# Editing a nanobody against glutaredoxin

Target, glutaredoxin: MSFLRTASKTDIKSNDVVLFMKGTPDAPMCGFSRATVQIMQVQGVDFDTKVNAYNVLEDPELRESIKEYSEWPTIPQVYIKGEFIGGCDILLNMHQSGDLEDLLVKNEIIPPEAEEEK

Starting nanobody, numbered sequentially along the chain: QVQLQESGGGLVQAGGSLRLSCAASGNTSSIKFMGWYRQAPGKEREFVAGIIGTLLLYADSVKGRFTISRDNAKNTVYLQMNSLKPEDTAVYYCAAEPSYRDDAYWGQGTQVTVSS

All structures and binding outcomes here are predictions from modelled interfaces, not measurements.

## Thr54→Gly and Pro98→Val

In the starting binder, Thr54 in CDR2 hydrogen-bonds to target Gln96, and Pro98 in CDR3 grazes target Phe32. Predicted affinity increases sharply, so this variant becomes the parent, the best design so far and the base for further edits.

Gly54 keeps no steady contact, Val98 still only grazes Phe32, and binder Asp103 gains a salt bridge to target Arg63. Both edits could loosen their loops and let them settle better, but neither is tested alone.

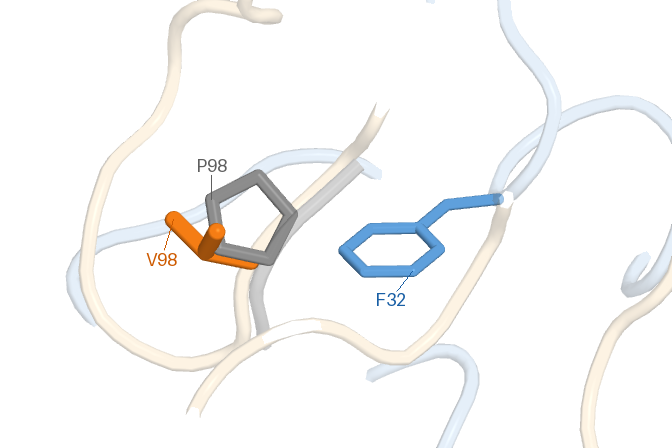
Pro98→Val beside target Phe32, with the old side chain gray, the new one orange and target residues blue. Here and below, any dashes link polar atoms that lie close in one sampled model; the text goes by what most predictions agree on, which may be fewer bonds.

## Gly53→Ser and Glu97→Tyr

Binder Gly53 in CDR2 brushes target Leu92. Glu97 in CDR3 lies against target Cys30, Gly31 and Phe32, hydrogen-bonding to the backbone of the last two. The pair is flagged for a large predicted affinity loss, and the parent stays.

The model finds no reliable binding arrangement. A carboxylate suits backbone NH groups at the start of a helix, and tyrosine probably cannot replace it, though Ser53 may also contribute.

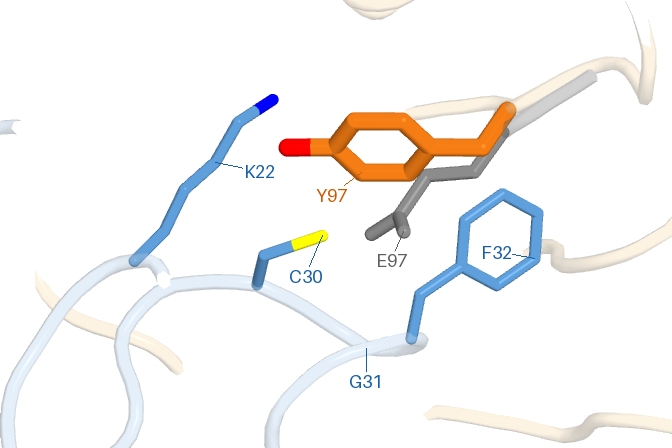
Glu97→Tyr with target Lys22, Cys30, Gly31 and Phe32.

## Glu97→Leu and Val98→Tyr

Binder Glu97 holds the target backbone at Gly31 and Phe32, while Val98 just reaches Phe32. The bottom line is much poorer predicted binding, so both edits are dropped.

Again the complex cannot be placed with confidence. Leucine is near glutamate in size but has no side-chain hydrogen-bond acceptor, a plausible cause alongside the added bulk of Tyr98.

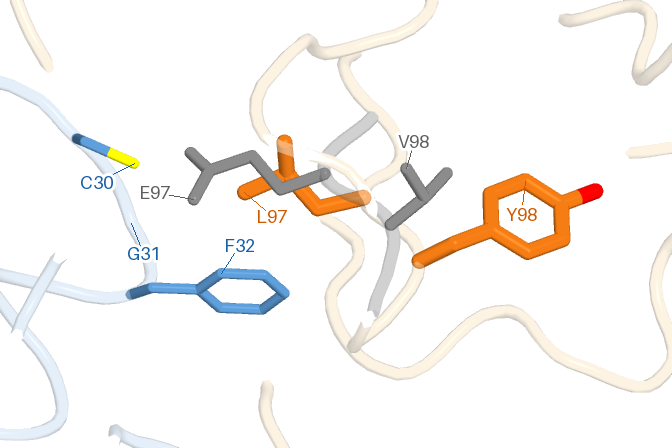
Glu97→Leu and Val98→Tyr with target Cys30, Gly31 and Phe32.

## Phe33→His

Binder Phe33 in CDR1 rests against target Gly31 and Phe32. Predicted affinity decreases relative to the parent, which is kept.

His33 touches the same residues, but binder Glu97 loses its packing against target Cys30. A smaller, more polar ring probably covers this nonpolar patch less well.

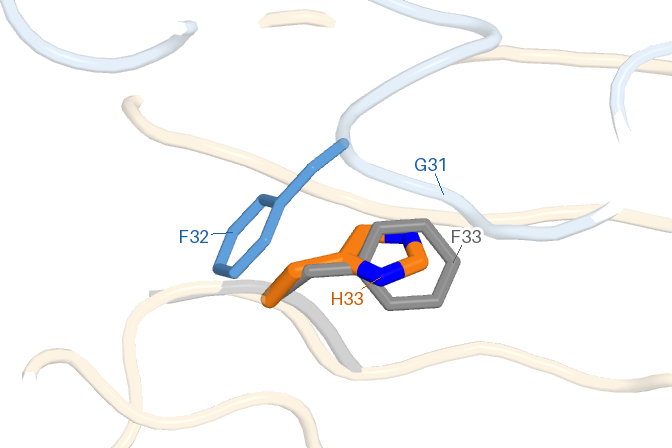
Phe33→His beside target Gly31 and Phe32.

## Phe33→Trp

This edit replaces the same binder ring that covers target Gly31 and Phe32. The prediction points to an affinity gain, and Trp33 enters the parent.

Its partners are unchanged, while binder Asp102 loses a salt bridge to target Lys22 and a hydrogen bond to the Ile75 backbone. The order histidine, phenylalanine, tryptophan suggests that a larger hydrophobic ring helps, perhaps because the target's glycine leaves room for a flat surface to approach.

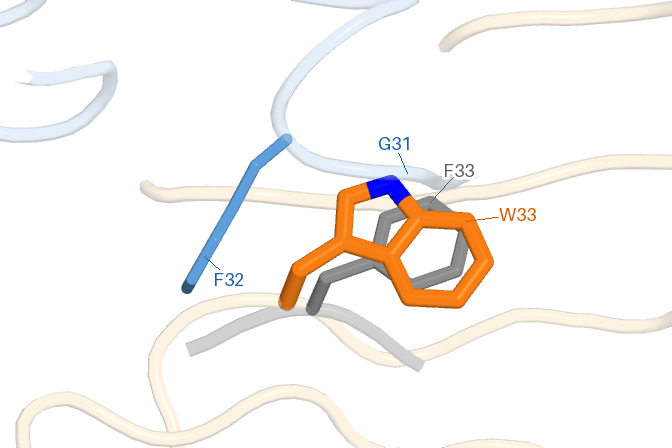
Phe33→Trp beside target Gly31 and Phe32.

## Leu57→Trp and Arg101→Pro

Binder Leu57 in CDR2 lies along a target helix at Arg34, Ala35 and Gln38. Arg101 in CDR3 skims target Pro73 and Thr74. Modelled binding comes out much poorer, and the parent stands.

Trp57 loses Arg34, Pro101 has no stable partner, and binder Asp102 trades some contacts at target Arg63 and Lys67 for bonds to Lys22 and Ile75. The indole may be too bulky here, or proline may distort CDR3.

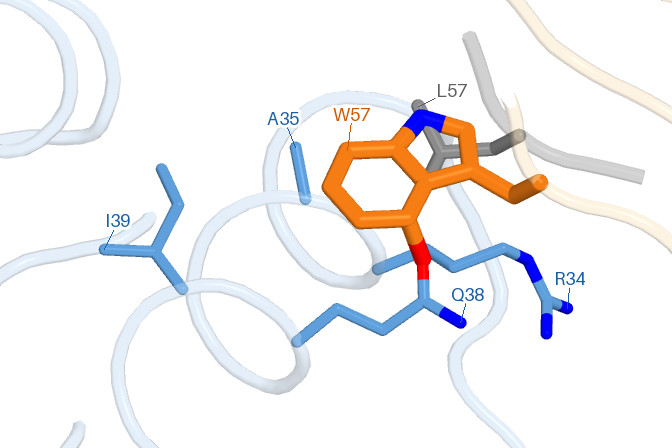
Leu57→Trp with target Arg34, Ala35, Gln38 and Ile39.

## Ile52→Leu and Tyr100→Leu

Binder Ile52 in CDR2 sits against target Phe32 and Leu92, while Tyr100 in CDR3 lightly touches target Pro73. Computed affinity falls steeply, so neither edit is kept.

Leu52 retains Leu92 but loses Phe32, and Leu100 only skims the target's Trp72 to Thr74 stretch. Binder Asp102 also loses packing against target Lys67 and Thr74. Isoleucine's branching may be what spans both hydrophobic partners, although Leu100 could share the blame.

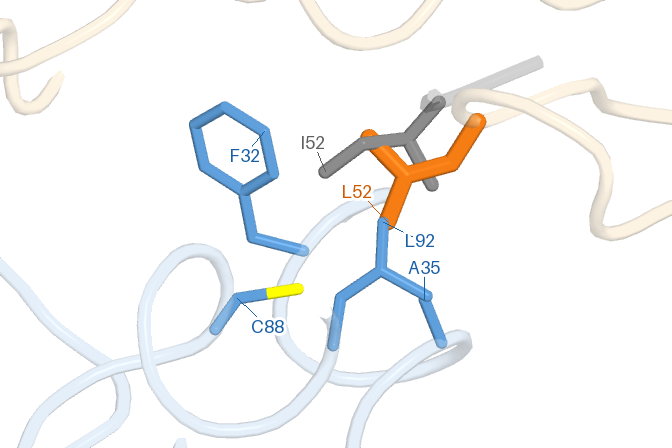
Ile52→Leu with target Phe32, Ala35, Cys88 and Leu92.

## Leu57→Met and Asp102→Asn

Binder Leu57 contacts target Arg34, Ala35 and Gln38. Asp102 in CDR3 forms salt bridges with target Arg63 and Lys67 and backbone hydrogen bonds with Lys22 and Arg63, despite sitting near the like-charged Glu64. The flag here is a predicted affinity loss, leaving the parent unchanged.

Met57 keeps leucine's partners, whereas Asn102 holds only Lys22, and binder Asp103 loses its bridge to Arg63. Removing a negative charge from this basic pocket is the likelier cause.

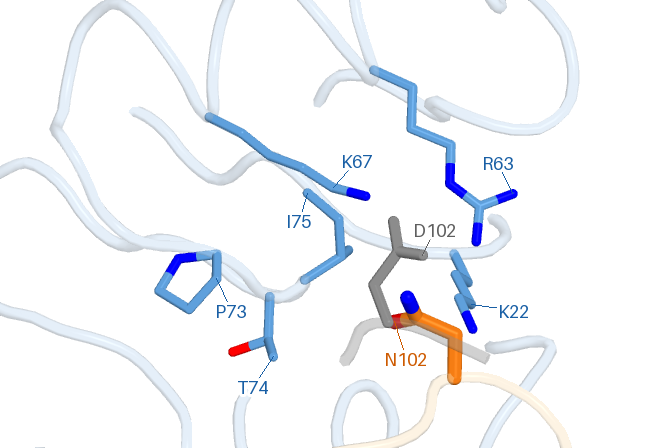
Asp102→Asn with target Lys22, Arg63, Lys67, Pro73, Thr74 and Ile75.

## Lys32→Pro and Asp103→Gly

Binder Lys32 in CDR1 leans on target Phe32, and Asp103 in CDR3 pairs with target Arg63. The net prediction is poorer binding, and both edits are set aside.

Pro32 still meets Phe32, but Gly103 merely brushes target Lys22. Binder Ser99 gains hydrogen bonds to target Thr74 and Asp89, while Asp102 loses its backbone bonds. The missing Arg63 salt bridge and a shifted CDR3 may outweigh the new bonds.

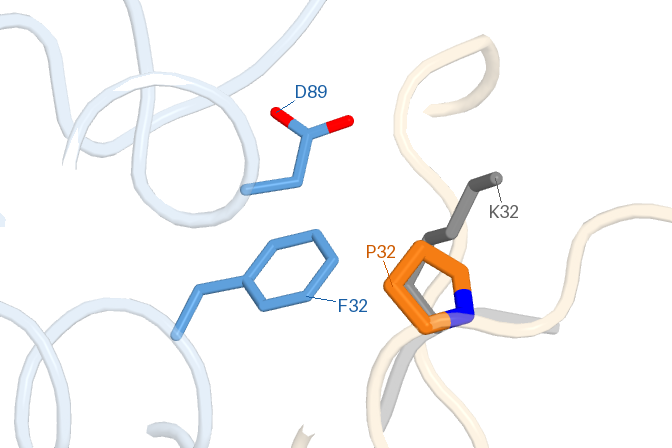
Lys32→Pro with target Phe32 and Asp89.

## Leu55→Ile and Leu57→Val

In the binder's CDR2, Leu55 nestles among target Ala35, Ile39 and Leu92, and Leu57 covers Arg34, Ala35 and Gln38. Predicted affinity decreases against the parent, which remains in place.

Both new side chains lose Ala35 while keeping their other partners. Branching closer to the backbone probably leaves them short of this small residue.

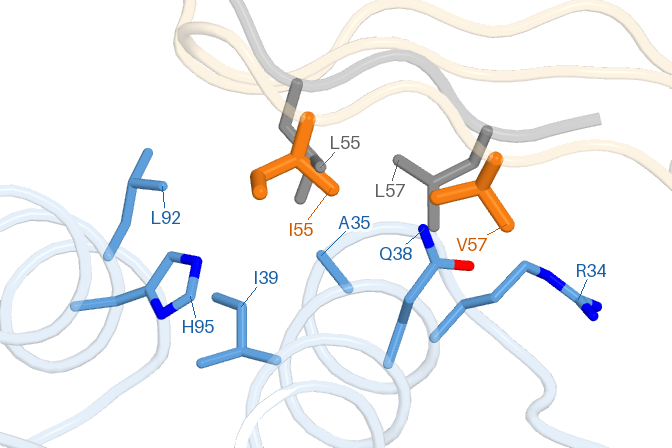
Leu55→Ile and Leu57→Val with target Arg34, Ala35, Gln38, Ile39, Leu92 and His95.

## Leu56→Arg and Tyr100→Gly

Binder Leu56 in CDR2 makes only light contact with target Gln38, as Tyr100 does with target Pro73. The model signals an affinity loss, so the parent is retained.

Arg56 bonds to Gln38 through its backbone, which needs no arginine, and Gly100 grazes target Thr74. Binder Leu55 loses target Leu92, and Asp102 loses its backbone bond to Arg63. Any harm therefore seems indirect.

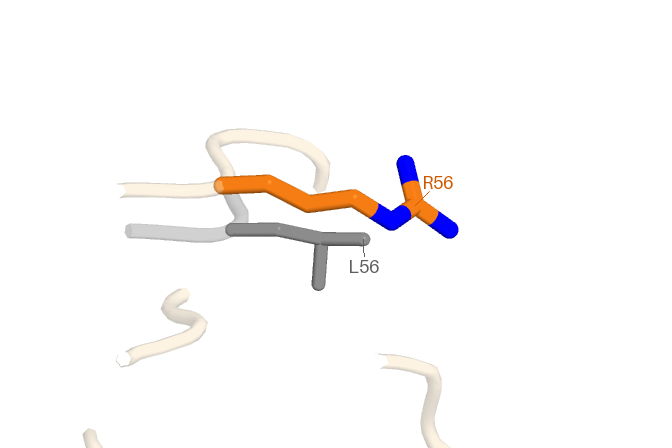
Leu56→Arg, with no target residue close enough to be drawn.

## Lys32→Leu and Leu57→Met

Binder Lys32 touches target Phe32, and Leu57 touches target Arg34, Ala35 and Gln38. On balance, predicted binding improves, and both edits join the parent.

Leu32 contacts target Asp89 as well as Phe32. Met57 keeps Arg34 and Ala35 but releases Gln38, which bonds to the backbone of binder Leu56. Leucine plausibly suits the aromatic ring better than lysine does. Met57 also appeared in a weaker variant with Asn102, so its own contribution is unresolved.

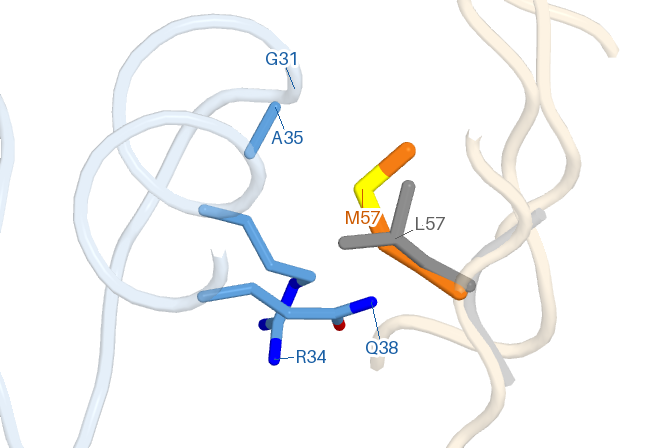
Leu57→Met with target Gly31, Arg34, Ala35 and Gln38.

## Ser99→Arg and Asp103→Glu

Binder Ser99 in CDR3 skims target Pro73 and Thr74, and Asp103 bridges to target Arg63. Predicted affinity is roughly maintained, so the parent is not replaced.

Glu103 preserves the bridge and Arg99 adds one to target Asp89, while binder Leu55 swaps target Leu92 for Gln38. Exposed salt bridges often yield little because they compete with water, or gains and losses may simply cancel.

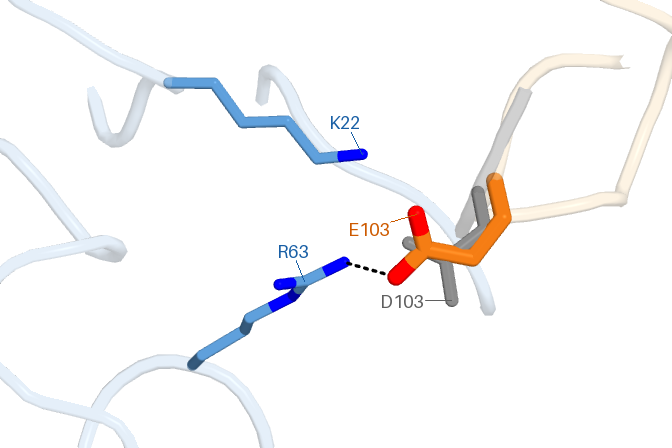
Asp103→Glu with target Lys22 and Arg63.

## Gly54→Leu and Glu97→Ala

Binder Gly54 sits at the edge of target Gln96, and Glu97 grips the target backbone at Gly31 and Phe32. This pair is flagged for a large predicted drop in affinity and is discarded.

No dependable complex emerges. Alanine cannot crowd the site, so any harm at 97 likely comes from the missing glutamate interactions. Leu54 may separately strain CDR2.

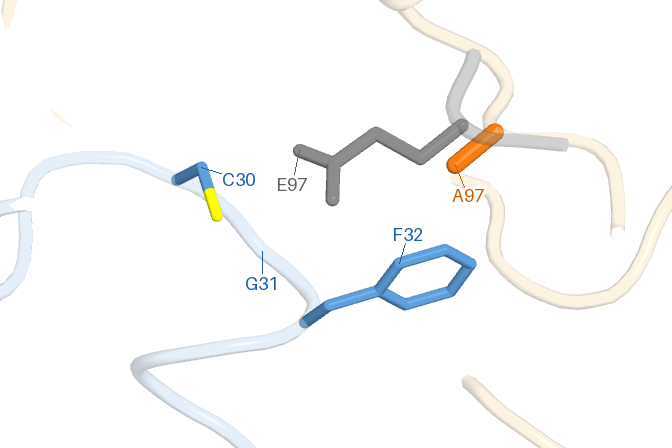
Glu97→Ala with target Cys30, Gly31 and Phe32.

## Ile52→Ser and Asp102→Tyr

Binder Ile52 spans target Phe32 and Leu92, and Asp102 now forms salt bridges with target Lys22, Arg63 and Lys67. The upshot is far poorer predicted binding, and the parent holds.

Ser52 keeps only a faint touch on Leu92. Tyr102 still packs and hydrogen-bonds in the pocket, but the salt bridges disappear, including that of binder Asp103. Lost hydrophobic contact and lost charge pairing could both contribute.

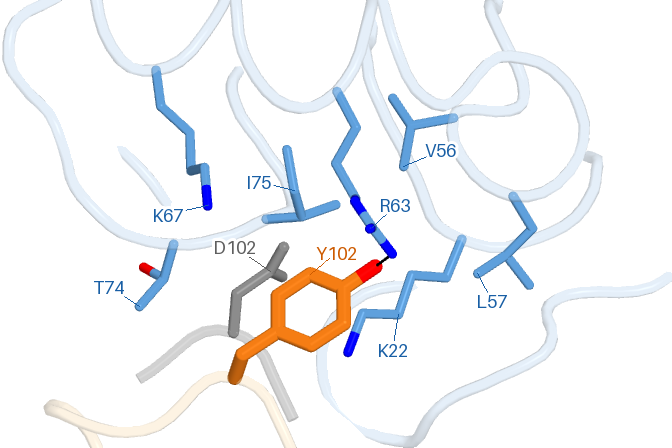
Asp102→Tyr with target Lys22, Val56, Leu57, Arg63, Lys67, Thr74 and Ile75.

## Arg101→Tyr

Binder Arg101 has only glancing contact with target Pro73 and Thr74. Computed affinity stays about level, and the parent keeps arginine.

Tyr101 just reaches Thr74, and nothing else shifts. This side chain seems peripheral, suggesting that the earlier loss with Pro101 came from backbone restriction or from Trp57.

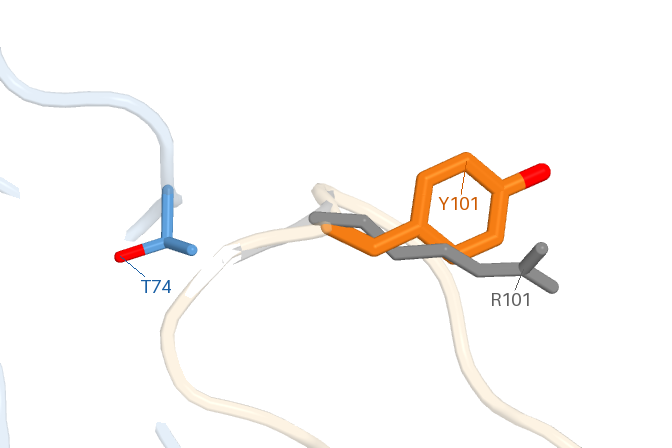
Arg101→Tyr beside target Thr74.

## Met57→Glu and Glu97→Val

Binder Met57 rests on target Arg34 and Ala35, while Glu97 engages target Cys30, Gly31 and Phe32. The forecast is a large affinity loss, so neither edit is carried forward.

Glu57 keeps methionine's partners and adds a hydrogen bond to the Ala35 backbone. Val97 retains only packing against Phe32. The lost backbone bonds at 97 are the likelier cause, though a charge beside Ala35 could also be costly.

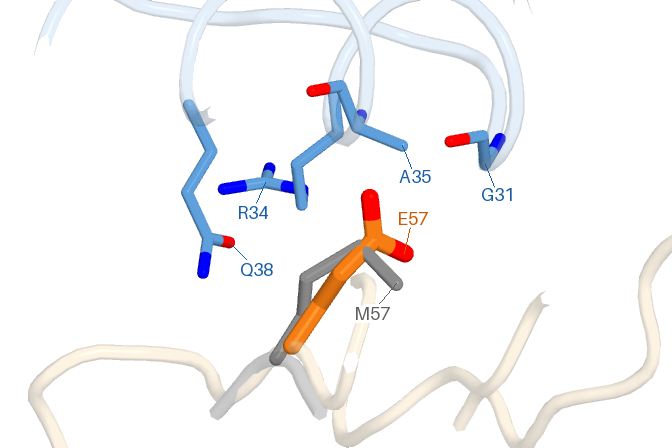
Met57→Glu with target Gly31, Arg34, Ala35 and Gln38.

## The resulting design

The best design carries Lys32→Leu, Phe33→Trp, Thr54→Gly, Leu57→Met and Pro98→Val. Its interface is confidently modelled, and it is predicted to bind far better than the starting nanobody.

Final sequence: QVQLQESGGGLVQAGGSLRLSCAASGNTSSILWMGWYRQAPGKEREFVAGIIGGLLMYADSVKGRFTISRDNAKNTVYLQMNSLKPEDTAVYYCAAEVSYRDDAYWGQGTQVTVSS

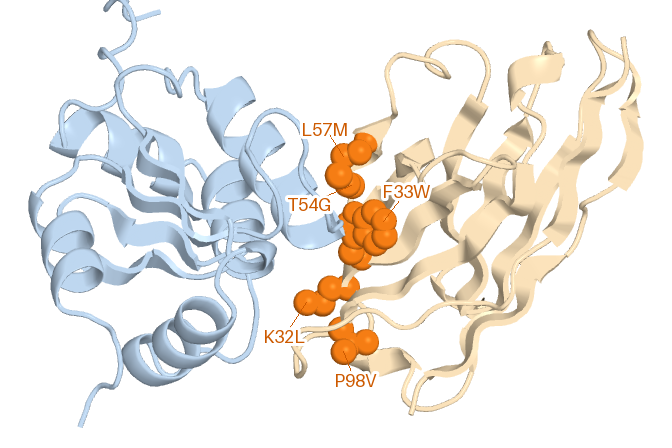
The whole final complex, with the target pale blue, the binder pale orange and side chains that differ from the start as orange spheres.

## What glutaredoxin wants from a binder

Around target Gly31 and Phe32, the predictions favor binder Glu97 bonding to the backbone. Every variant replacing it fares far worse, although each carries a second edit. Beside it they favor a large aromatic at binder position 33, where tryptophan has the clearest isolated benefit and, in the final model, also hydrogen-bonds to the Gly31 backbone.

Across target Phe32, Ala35, Ile39 and Leu92, they favor well-fitted hydrophobic side chains: binder Leu32, Ile52, Leu55, and methionine or leucine at 57. Framework Phe47 contacts target Arg34 but is never varied. The target's basic pocket of Lys22, Arg63 and Lys67 appears to want binder Asp102 and an acidic residue at 103. Gly54 and Val98 are favored as a pair despite little direct contact.

The predictions argue against removing those acids, shrinking the ring at 33, or reshaping the hydrophobic side chains so they lose target Phe32 or Ala35. Peripheral changes, such as Tyr101 or an added salt bridge from Arg99, show no clear predicted benefit.